# Fitting a helical minibinder to a DUF2513 protein

The site on this DUF2513 domain-containing protein from Pseudoruminococcus massiliensis posed a problem of mixed chemistry. Its helices displayed leucine, isoleucine and aromatic side chains among lysines, serines and amides, so a binder had to cover oily surface without stranding the polar groups beside it.

Target sequence: MKLNYDCVRDVLLKLEEILTCEYSDGTISIESINIDNLYQALSDDYSVEDIFYSAYNLEQAGFLDANFLFGDGRIVDGVIFNITYSGHQFLQQIRPKTVWDKSKSVFKNIGTISVDIIKSVTSTILTDTINHYIHLPDSSNST

Starting binder, 89 residues in four helices: DEEEMEEALRRAVELNKKLMKVDDEEDAAFYMGVILMELALFFPPELEERYEEVMEKAFEGELTAEETIEGLADVFREFVKELKEKKKQ

Computed backbone of the complex, before any changes:
Amino acid sequence: MKLNYDCVRDVLLKLEEILTCEYSDGTISIESINIDNLYQALSDDYSVEDIFYSAYNLEQAGFLDANFLFGDGRIVDGVIFNITYSGHQFLQQIRPKTVWDKSKSVFKNIGTISVDIIKSVTSTILTDTINHYIHLPDSSNST
Amino acid sequence: DEEEMEEALRRAVELNKKLMKVDDEEDAAFYMGVILMELALFFPPELEERYEEVMEKAFEGELTAEETIEGLADVFREFVKELKEKKKQ
Repeated sequence: MKLNYDCVRDVLLKLEEILTCEYSDGTISIESINIDNLYQALSDDYSVEDIFYSAYNLEQAGFLDANFLFGDGRIVDGVIFNITYSGHQFLQQIRPKTVWDKSKSVFKNIGTISVDIIKSVTSTILTDTINHYIHLPDSSNST
Repeated sequence: DEEEMEEALRRAVELNKKLMKVDDEEDAAFYMGVILMELALFFPPELEERYEEVMEKAFEGELTAEETIEGLADVFREFVKELKEKKKQ
């Protein structure tokens, strides 16, 4: 299953549109939506597989606050609570279509390189940063 | 904004952990791309300009995939170097 980058951006845009605040009993709450509601909103443009895979990867990237239920390696149900702060920042970066078209082209180009090289380059950059700049809870062992 | 940069770096580390579990090249490139775009928000003007130049050349087909990833990595190595120098102060 390949990631559909047009679908990724459109999922974020649609969620921004349909996640709403509700006012009740003097409180404001964000109404969560079921993954089927997202599908219904985008089904004219994308397959269920593209929509669900896009939502899953956005959640994995930390851009959505969501819970997905899997059966046989496929999403069978899910609830999306919100777009995270970093999700909104990402959306603002990619909202101009010309910016997103350039980014997509570059990501597809890099995607022709072996997984091992992509992992090695990214990890090398971040390991140096971690060791010398920031303290992380998960990496705060006795060293 | 130093707190925002540190939070972005922590999230980049978490994304890198997910990247290490990925077997598909396009999925891996997506996670790398997300990491790079988020960190690029904190580049000083000279590095932002170099980053944009690499992205534009890659988009226009002037760079191979290997040249693209090396160009991006060079910008990030310089960013990390500047962070280390700032931390010493």

All structures and binding changes here came from a computational model judging predicted interfaces, and none was measured. Each variant was built on the working design, the best up to that point, and compared with it.

## The edges of the interface

The first variant put lysine in place of the binder's Glu2 and glycine in place of Ala65, and it ranked better. Position 2 only grazed the target's Tyr133 with either side chain. On helix 4, Ala65 had rested against the target's Asn109 and Ile113, which glycine merely brushed. Meanwhile, the backbone of binder Leu63 gained a hydrogen bond to Asn109, and binder Met32 reached the target's Ile110 and Val121. Losing the methyl group may have let this region settle, but neither replacement was tested alone. Both entered the working design.

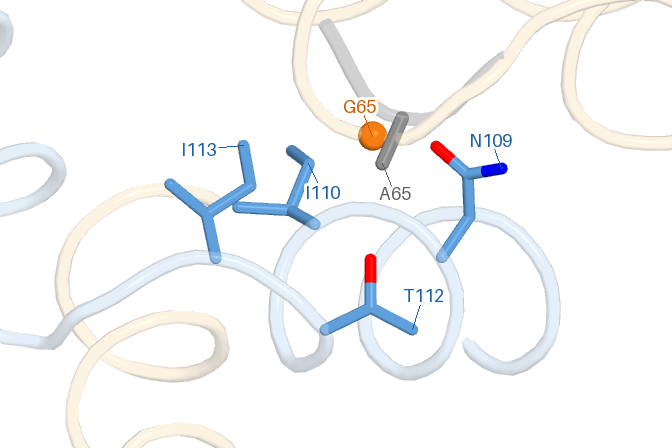
Glycine in place of Ala65 near target Asn109, Ile110, Thr112 and Ile113, with the old side chain gray, the new one orange and target residues blue. Here and below, any dashes link polar atoms that lie close in one sampled model; the discussion ignores those that don't recur across predictions.

With lysine in place of Glu6, predicted binding was essentially unchanged. The helix 1 glutamate had touched the target's Tyr133 and Ile134, while lysine kept only Tyr133. Charge seemed to matter little here, and Glu6 stayed.

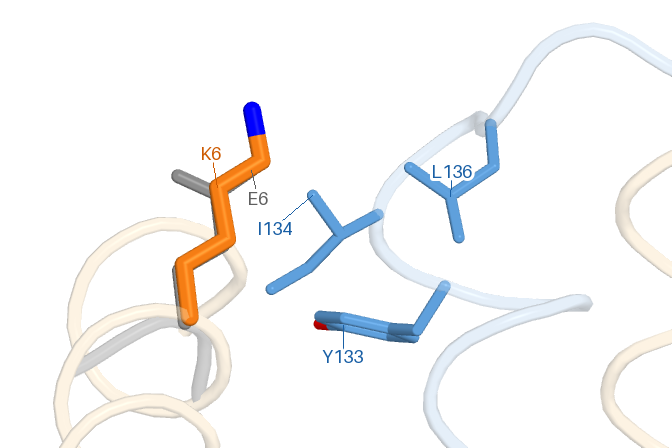
Lysine in place of Glu6, with target Tyr133, Ile134 and Leu136.

Aspartate in place of Phe59, on helix 3, also left the ranking level. The ring had lain along the target's Asp101, Lys102 and Ser105. Aspartate gave up Asp101 but hydrogen-bonded to Ser105, suggesting that this polar patch did not require an aromatic partner. The replacement was not kept.

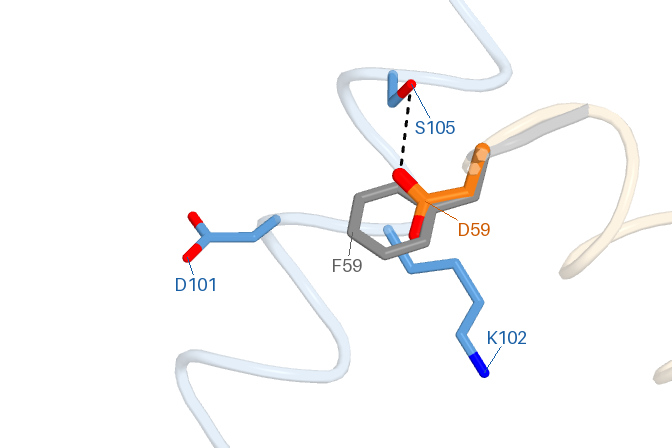
Aspartate in place of Phe59, with target Asp101, Lys102 and Ser105.

## Helix 1 and the start of helix 2

Phenylalanine in place of Leu15 was expected to make a weaker binder. Leucine had sat against the target's Ala61, and the ring extended to Gln60 as well. Elsewhere, binder Met32 lost the target's Ile110 and Val121, and binder Met37 lost its backbone hydrogen bond to Gln93. The bulkier residue may have nudged helix 2 out of position, and it was dropped.

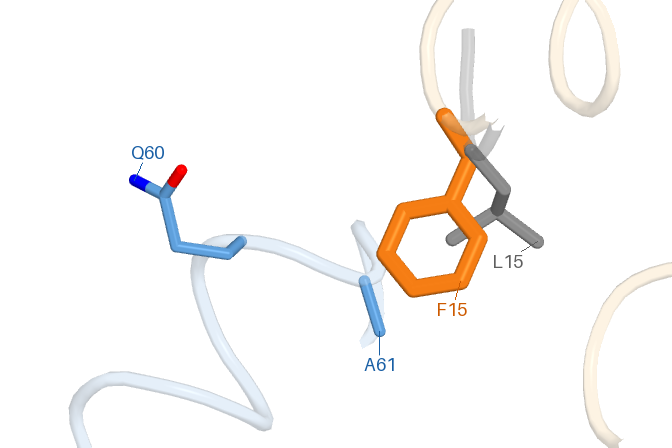
Phenylalanine in place of Leu15, with target Gln60 and Ala61.

Proline in place of Glu25 gave higher predicted affinity. Glutamate had touched the target's Gly111, Ser114 and Val115, whereas proline kept only Gly111, now also met by binder Glu26. Some helix 1 contacts with the target's Ile134 and Gln60 disappeared too, so coverage did not explain the gain. Proline often suits the first turn of a helix and may have steadied the start of helix 2. It joined the working design.

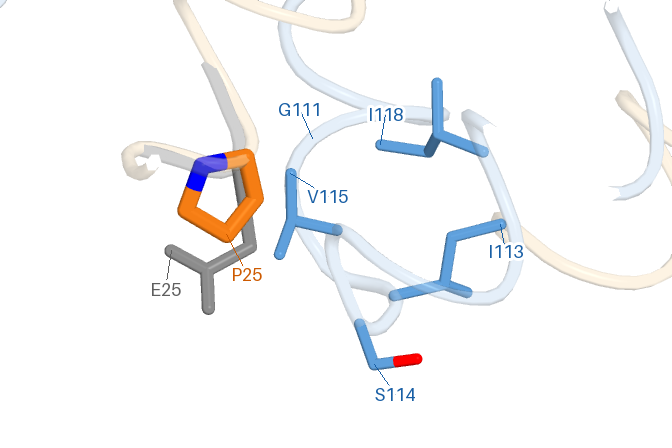
Proline in place of Glu25, with target Gly111, Ser114 and Val115 among the residues drawn.

The next variant combined asparagine in place of Leu9, methionine in place of Leu15 and alanine in place of Lys87. It ranked far worse and was discarded. Leu9 had covered the target's Thr129 and Tyr133, but asparagine met only Ile130, and binder Ala12 came away from the target's Leu126. Methionine added the target's Phe63 to Ala61, while position 87 remained peripheral. A polar amide in a hydrophobic seam was a plausible cause, though it was not isolated.

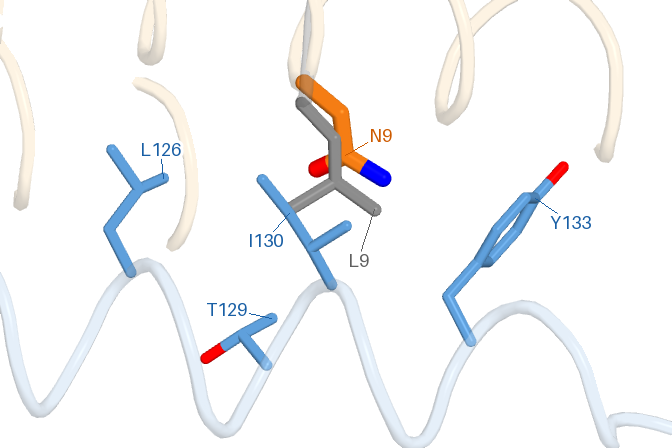
Asparagine in place of Leu9, with target Leu126, Thr129, Ile130 and Tyr133.

## Across helices 2, 3 and 4

Tyrosine in place of Glu38, together with lysine in place of Ala73, made predicted binding much weaker. Tyrosine reached the target's Ser86, where glutamate had lacked a lasting partner. Position 73 moved from the target's Ile125 to Val121, and binder Ile69 lost the target's Ile118. A long, charged side chain probably suited this aliphatic face poorly, although the tyrosine could also have contributed. Neither was kept.

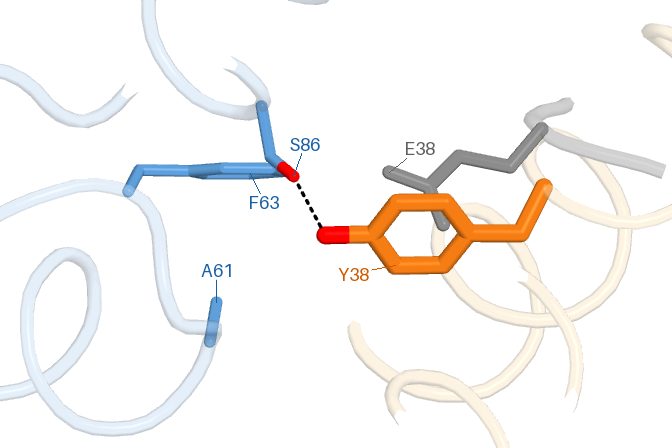
Tyrosine in place of Glu38, with target Ala61, Phe63 and Ser86.

A variant with isoleucine in place of both Leu41 and Phe59 was markedly inferior by the score and was set aside. Position 41 largely withdrew from the target's Gln93, and position 59 exchanged Asp101 and Ser105 for Val106 while keeping Lys102. Binder Asp27 also lost the target's Tyr53. Isoleucine branches close to the backbone and may have lacked the reach of the original residues, but the two effects could not be separated.

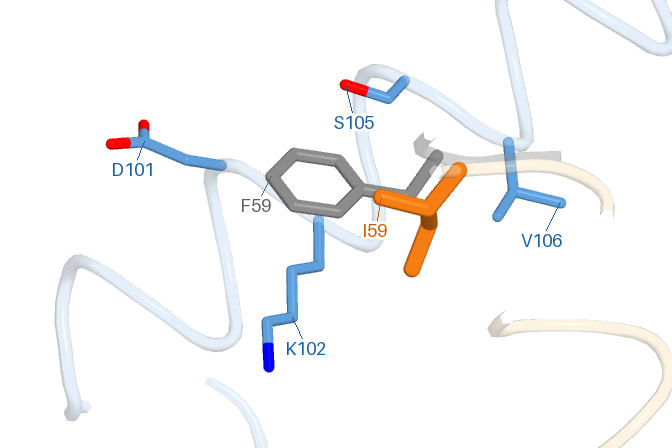
Isoleucine in place of Phe59, with target Asp101, Lys102, Ser105 and Val106.

Asparagine in place of Asp1 and phenylalanine in place of Leu39 left predicted affinity about where it was. Position 1 stayed clear of the target. The ring met the target's Leu126 more fully than leucine had, but binder Ala12 lost that same residue, and binder Ile35 and Leu36 lost Thr122 and Ile125. The packing seemed merely redistributed, and the working design stood.

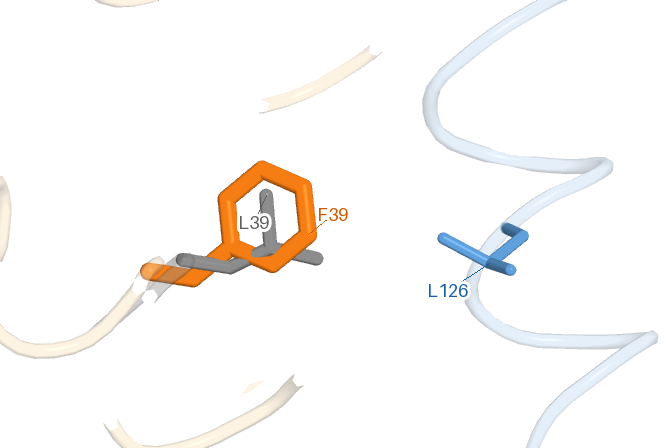
Phenylalanine in place of Leu39, with target Leu126.

Three replacements followed together: isoleucine in place of Leu15, tyrosine in place of Phe59 and glutamine in place of Val80. The ranking hardly moved, and none was adopted. Isoleucine touched the target's Ala61 only lightly, and tyrosine kept Lys102 and Ser105 but not Asp101. Glutamine preserved valine's contacts and added hydrogen bonds to the target's Thr129 and the backbone of Ile125, while binder Leu9 lost Thr129. The new bonds may only have repaid the cost of taking an amide out of water.

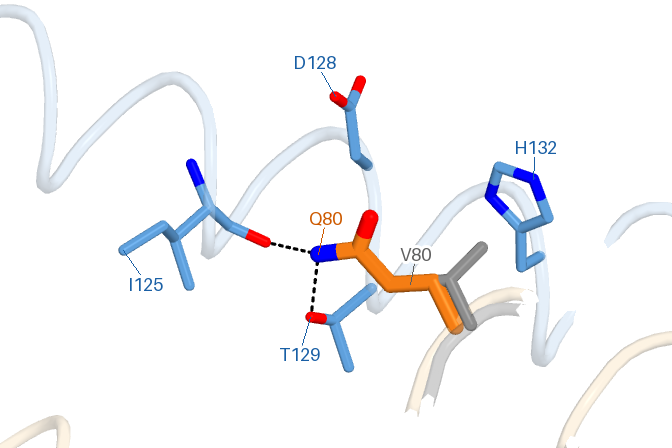
Glutamine in place of Val80, with target Ile125, Asp128, Thr129 and His132.

Glutamate in place of Ala73, alone, lowered predicted affinity. As with lysine, the position shifted from the target's Ile125 to Val121, and binder Ile69 lost Ile118. The same pattern with opposite charges suggested that this spot disliked length or charge of either sign. Alanine remained.

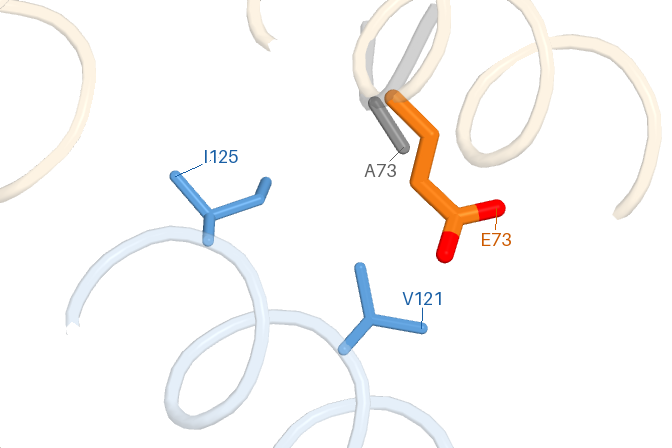
Glutamate in place of Ala73, with target Val121 and Ile125.

## The surfaces around target Ala61 and Thr129

Phenylalanine in place of Leu15 was tried again, now alongside Pro25, and predicted binding was far weaker. The ring touched the target's Ala61, as leucine had, but binder Tyr31 was displaced from Gln60 and Ala61, and binder Asp27 lost Tyr53. Once more, bulk here appeared to disturb helix 2, and the replacement was rejected.

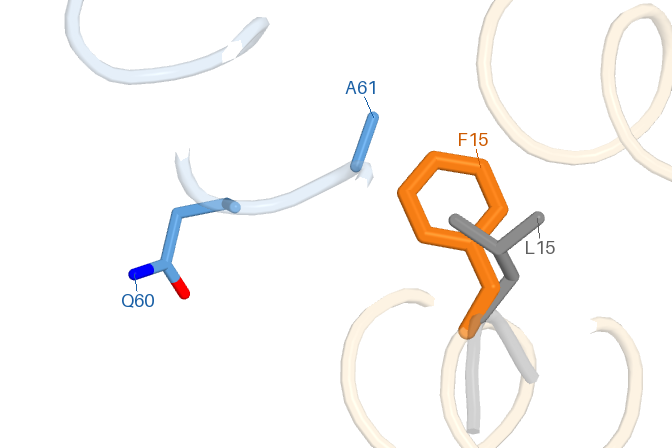
Phenylalanine in place of Leu15, beside target Gln60 and Ala61.

With arginine in place of Phe79, the design ranked worse. Phenylalanine had only skimmed the target's Thr129, and arginine found no stable partner. Yet binder Leu9 and Val80 both lost Thr129, and binder Met37 lost the target's Phe90. Phe79 probably supported the binder's own helical bundle, and it was retained.

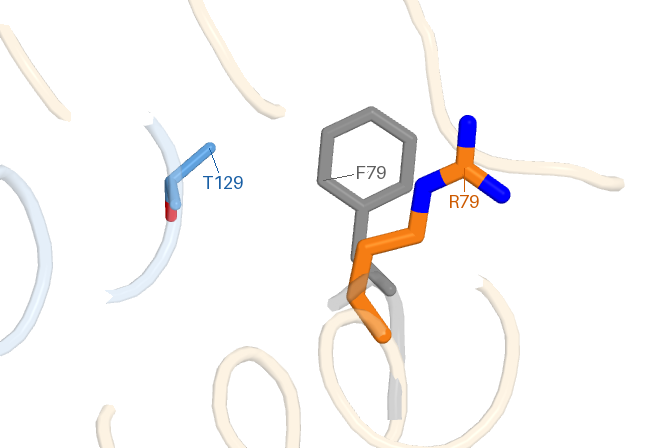
Arginine in place of Phe79, with target Thr129.

Another variant carried aspartate in place of Met20, tryptophan in place of Val34 and serine in place of Thr68. It was expected to be a much weaker binder and went no further. Aspartate kept the backbone hydrogen bond to the target's Lys119 but lost methionine's packing against it. Tryptophan added the target's Leu58 and Ala61 to valine's Phe63 and Phe90, and serine lost threonine's hydrogen bond to Asn109. The bonds from binder Asn16 to Ser123 and from binder Asp27 to the Leu3 backbone also vanished. Crowding by tryptophan was one possible cause among several.

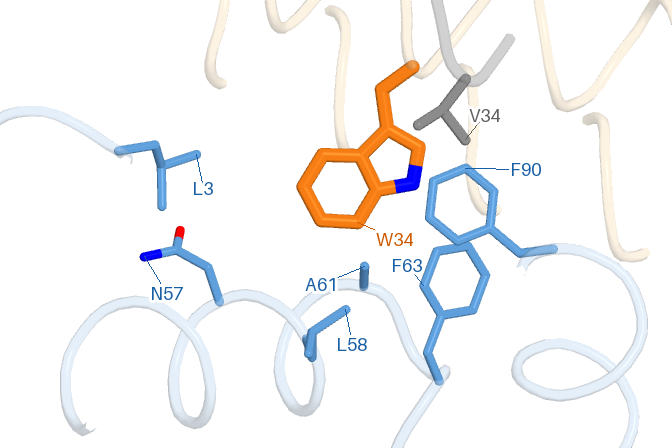
Tryptophan in place of Val34, with target Leu58, Ala61, Phe63 and Phe90 among the residues drawn.

## The polar patches at target Lys102, Gln93 and Gln60

Isoleucine in place of Leu15, aspartate in place of Glu56 and histidine in place of Phe59 together proved superior by the score. Isoleucine held the target's Ala61, and aspartate preserved the salt bridge to Lys102. Histidine let go of Asp101 but lay against Lys102 and hydrogen-bonded to Ser105, while binder Met37 regained its backbone bond to Gln93. A polar ring seemed well matched to the patch, but Asp59 had made a Ser105 bond without benefit, so that bond alone was an unlikely explanation. All three passed into the working design, with the credit unresolved.

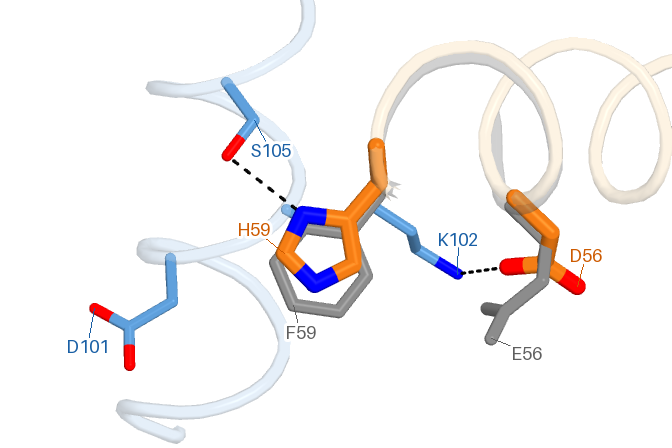
Histidine in place of Phe59 and aspartate in place of Glu56, with target Asp101, Lys102 and Ser105.

Arginine in place of both Met37 and Lys87 produced no clear change in predicted binding. Arg37 touched the target's Gln93 but gave up methionine's backbone bond to it and the contacts with Phe90 and Phe107. Arg87 leaned on the target's His132 and Leu136, where lysine had made only glancing contacts. The changes may have offset each other, and neither was carried forward.

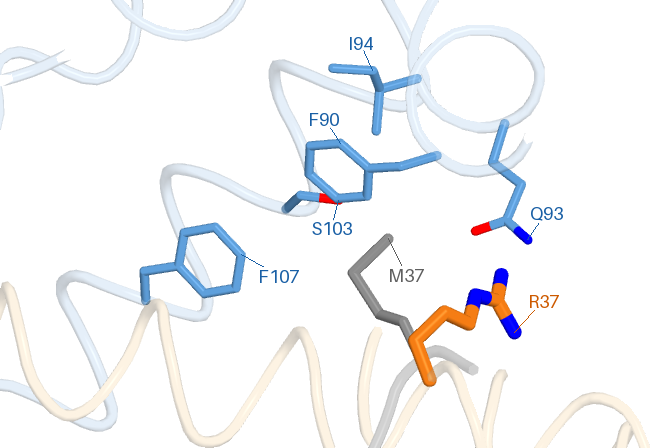
Arginine in place of Met37, with target Phe90, Gln93 and Phe107 among the residues drawn.

Histidine in place of Lys18, phenylalanine in place of Tyr31 and isoleucine in place of Val75 ranked level with the working design. Without its hydroxyl, position 31 lost the hydrogen bond to the target's Asn57. Histidine bonded to both Asn57 and Gln60, where lysine had simply touched Gln60, and so perhaps compensated. Position 75 stayed away from the target, and the variant was not adopted.

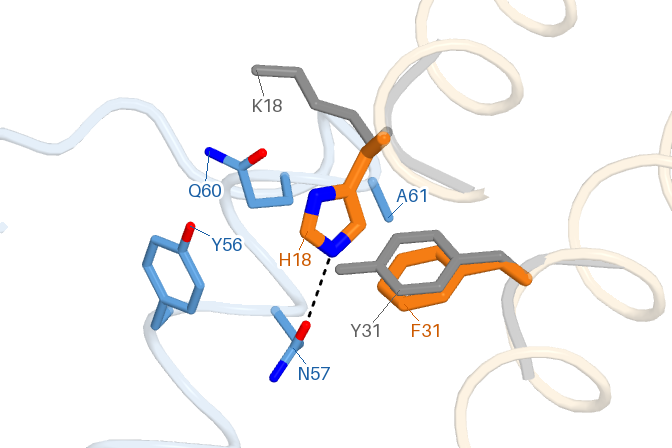
Phenylalanine in place of Tyr31 and histidine in place of Lys18, with target Tyr56, Asn57, Gln60 and Ala61.

## What the target wants from a binder

The best design carried Lys2, Ile15, Pro25, Asp56, His59 and Gly65. It ranked far better than the start, and its interface was predicted with confidence.

Final binder sequence: DKEEMEEALRRAVEINKKLMKVDDPEDAAFYMGVILMELALFFPPELEERYEEVMDKAHEGELTGEETIEGLADVFREFVKELKEKKKQ

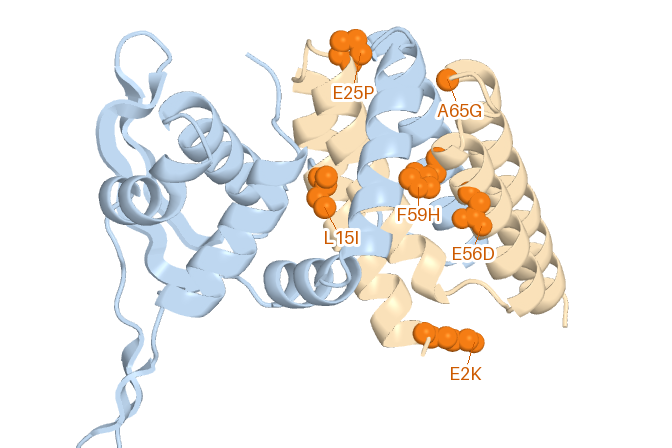
The final complex, with the target pale blue, the binder pale orange and side chains that differ from the start as orange spheres.

The predictions favored a hydrophobic center of moderately sized side chains. Binder Leu9 met the target's Thr129 and Tyr133, Ile15 met Ala61, Val34 met Phe63 and Phe90, and Met32 and Ile69 covered Ile118. Several of these, including Met32 and Ile69, were never varied, so their importance was inferred from contacts.

Around that center, the favored design supplied polar partners: binder Asn16 for the target's Ser123, Asp27 for Tyr53, Tyr31 for Asn57, Thr68 for Asn109, His59 for Ser105, and acidic residues at 52 and 56 for Lys102. Proline at binder position 25 was the only replacement to improve the ranking alone, while glycine at 65 did so as part of a pair.

The predictions argued against phenylalanine at binder position 15, long charged side chains at 73 and arginine in place of Phe79. Asparagine at 9, isoleucine at 41 or 59 and tryptophan at 34 were suspect, but appeared only in combinations. Overall, an added contact or hydrogen bond was no guarantee of stronger predicted binding, particularly when neighboring residues lost their own hold on the target.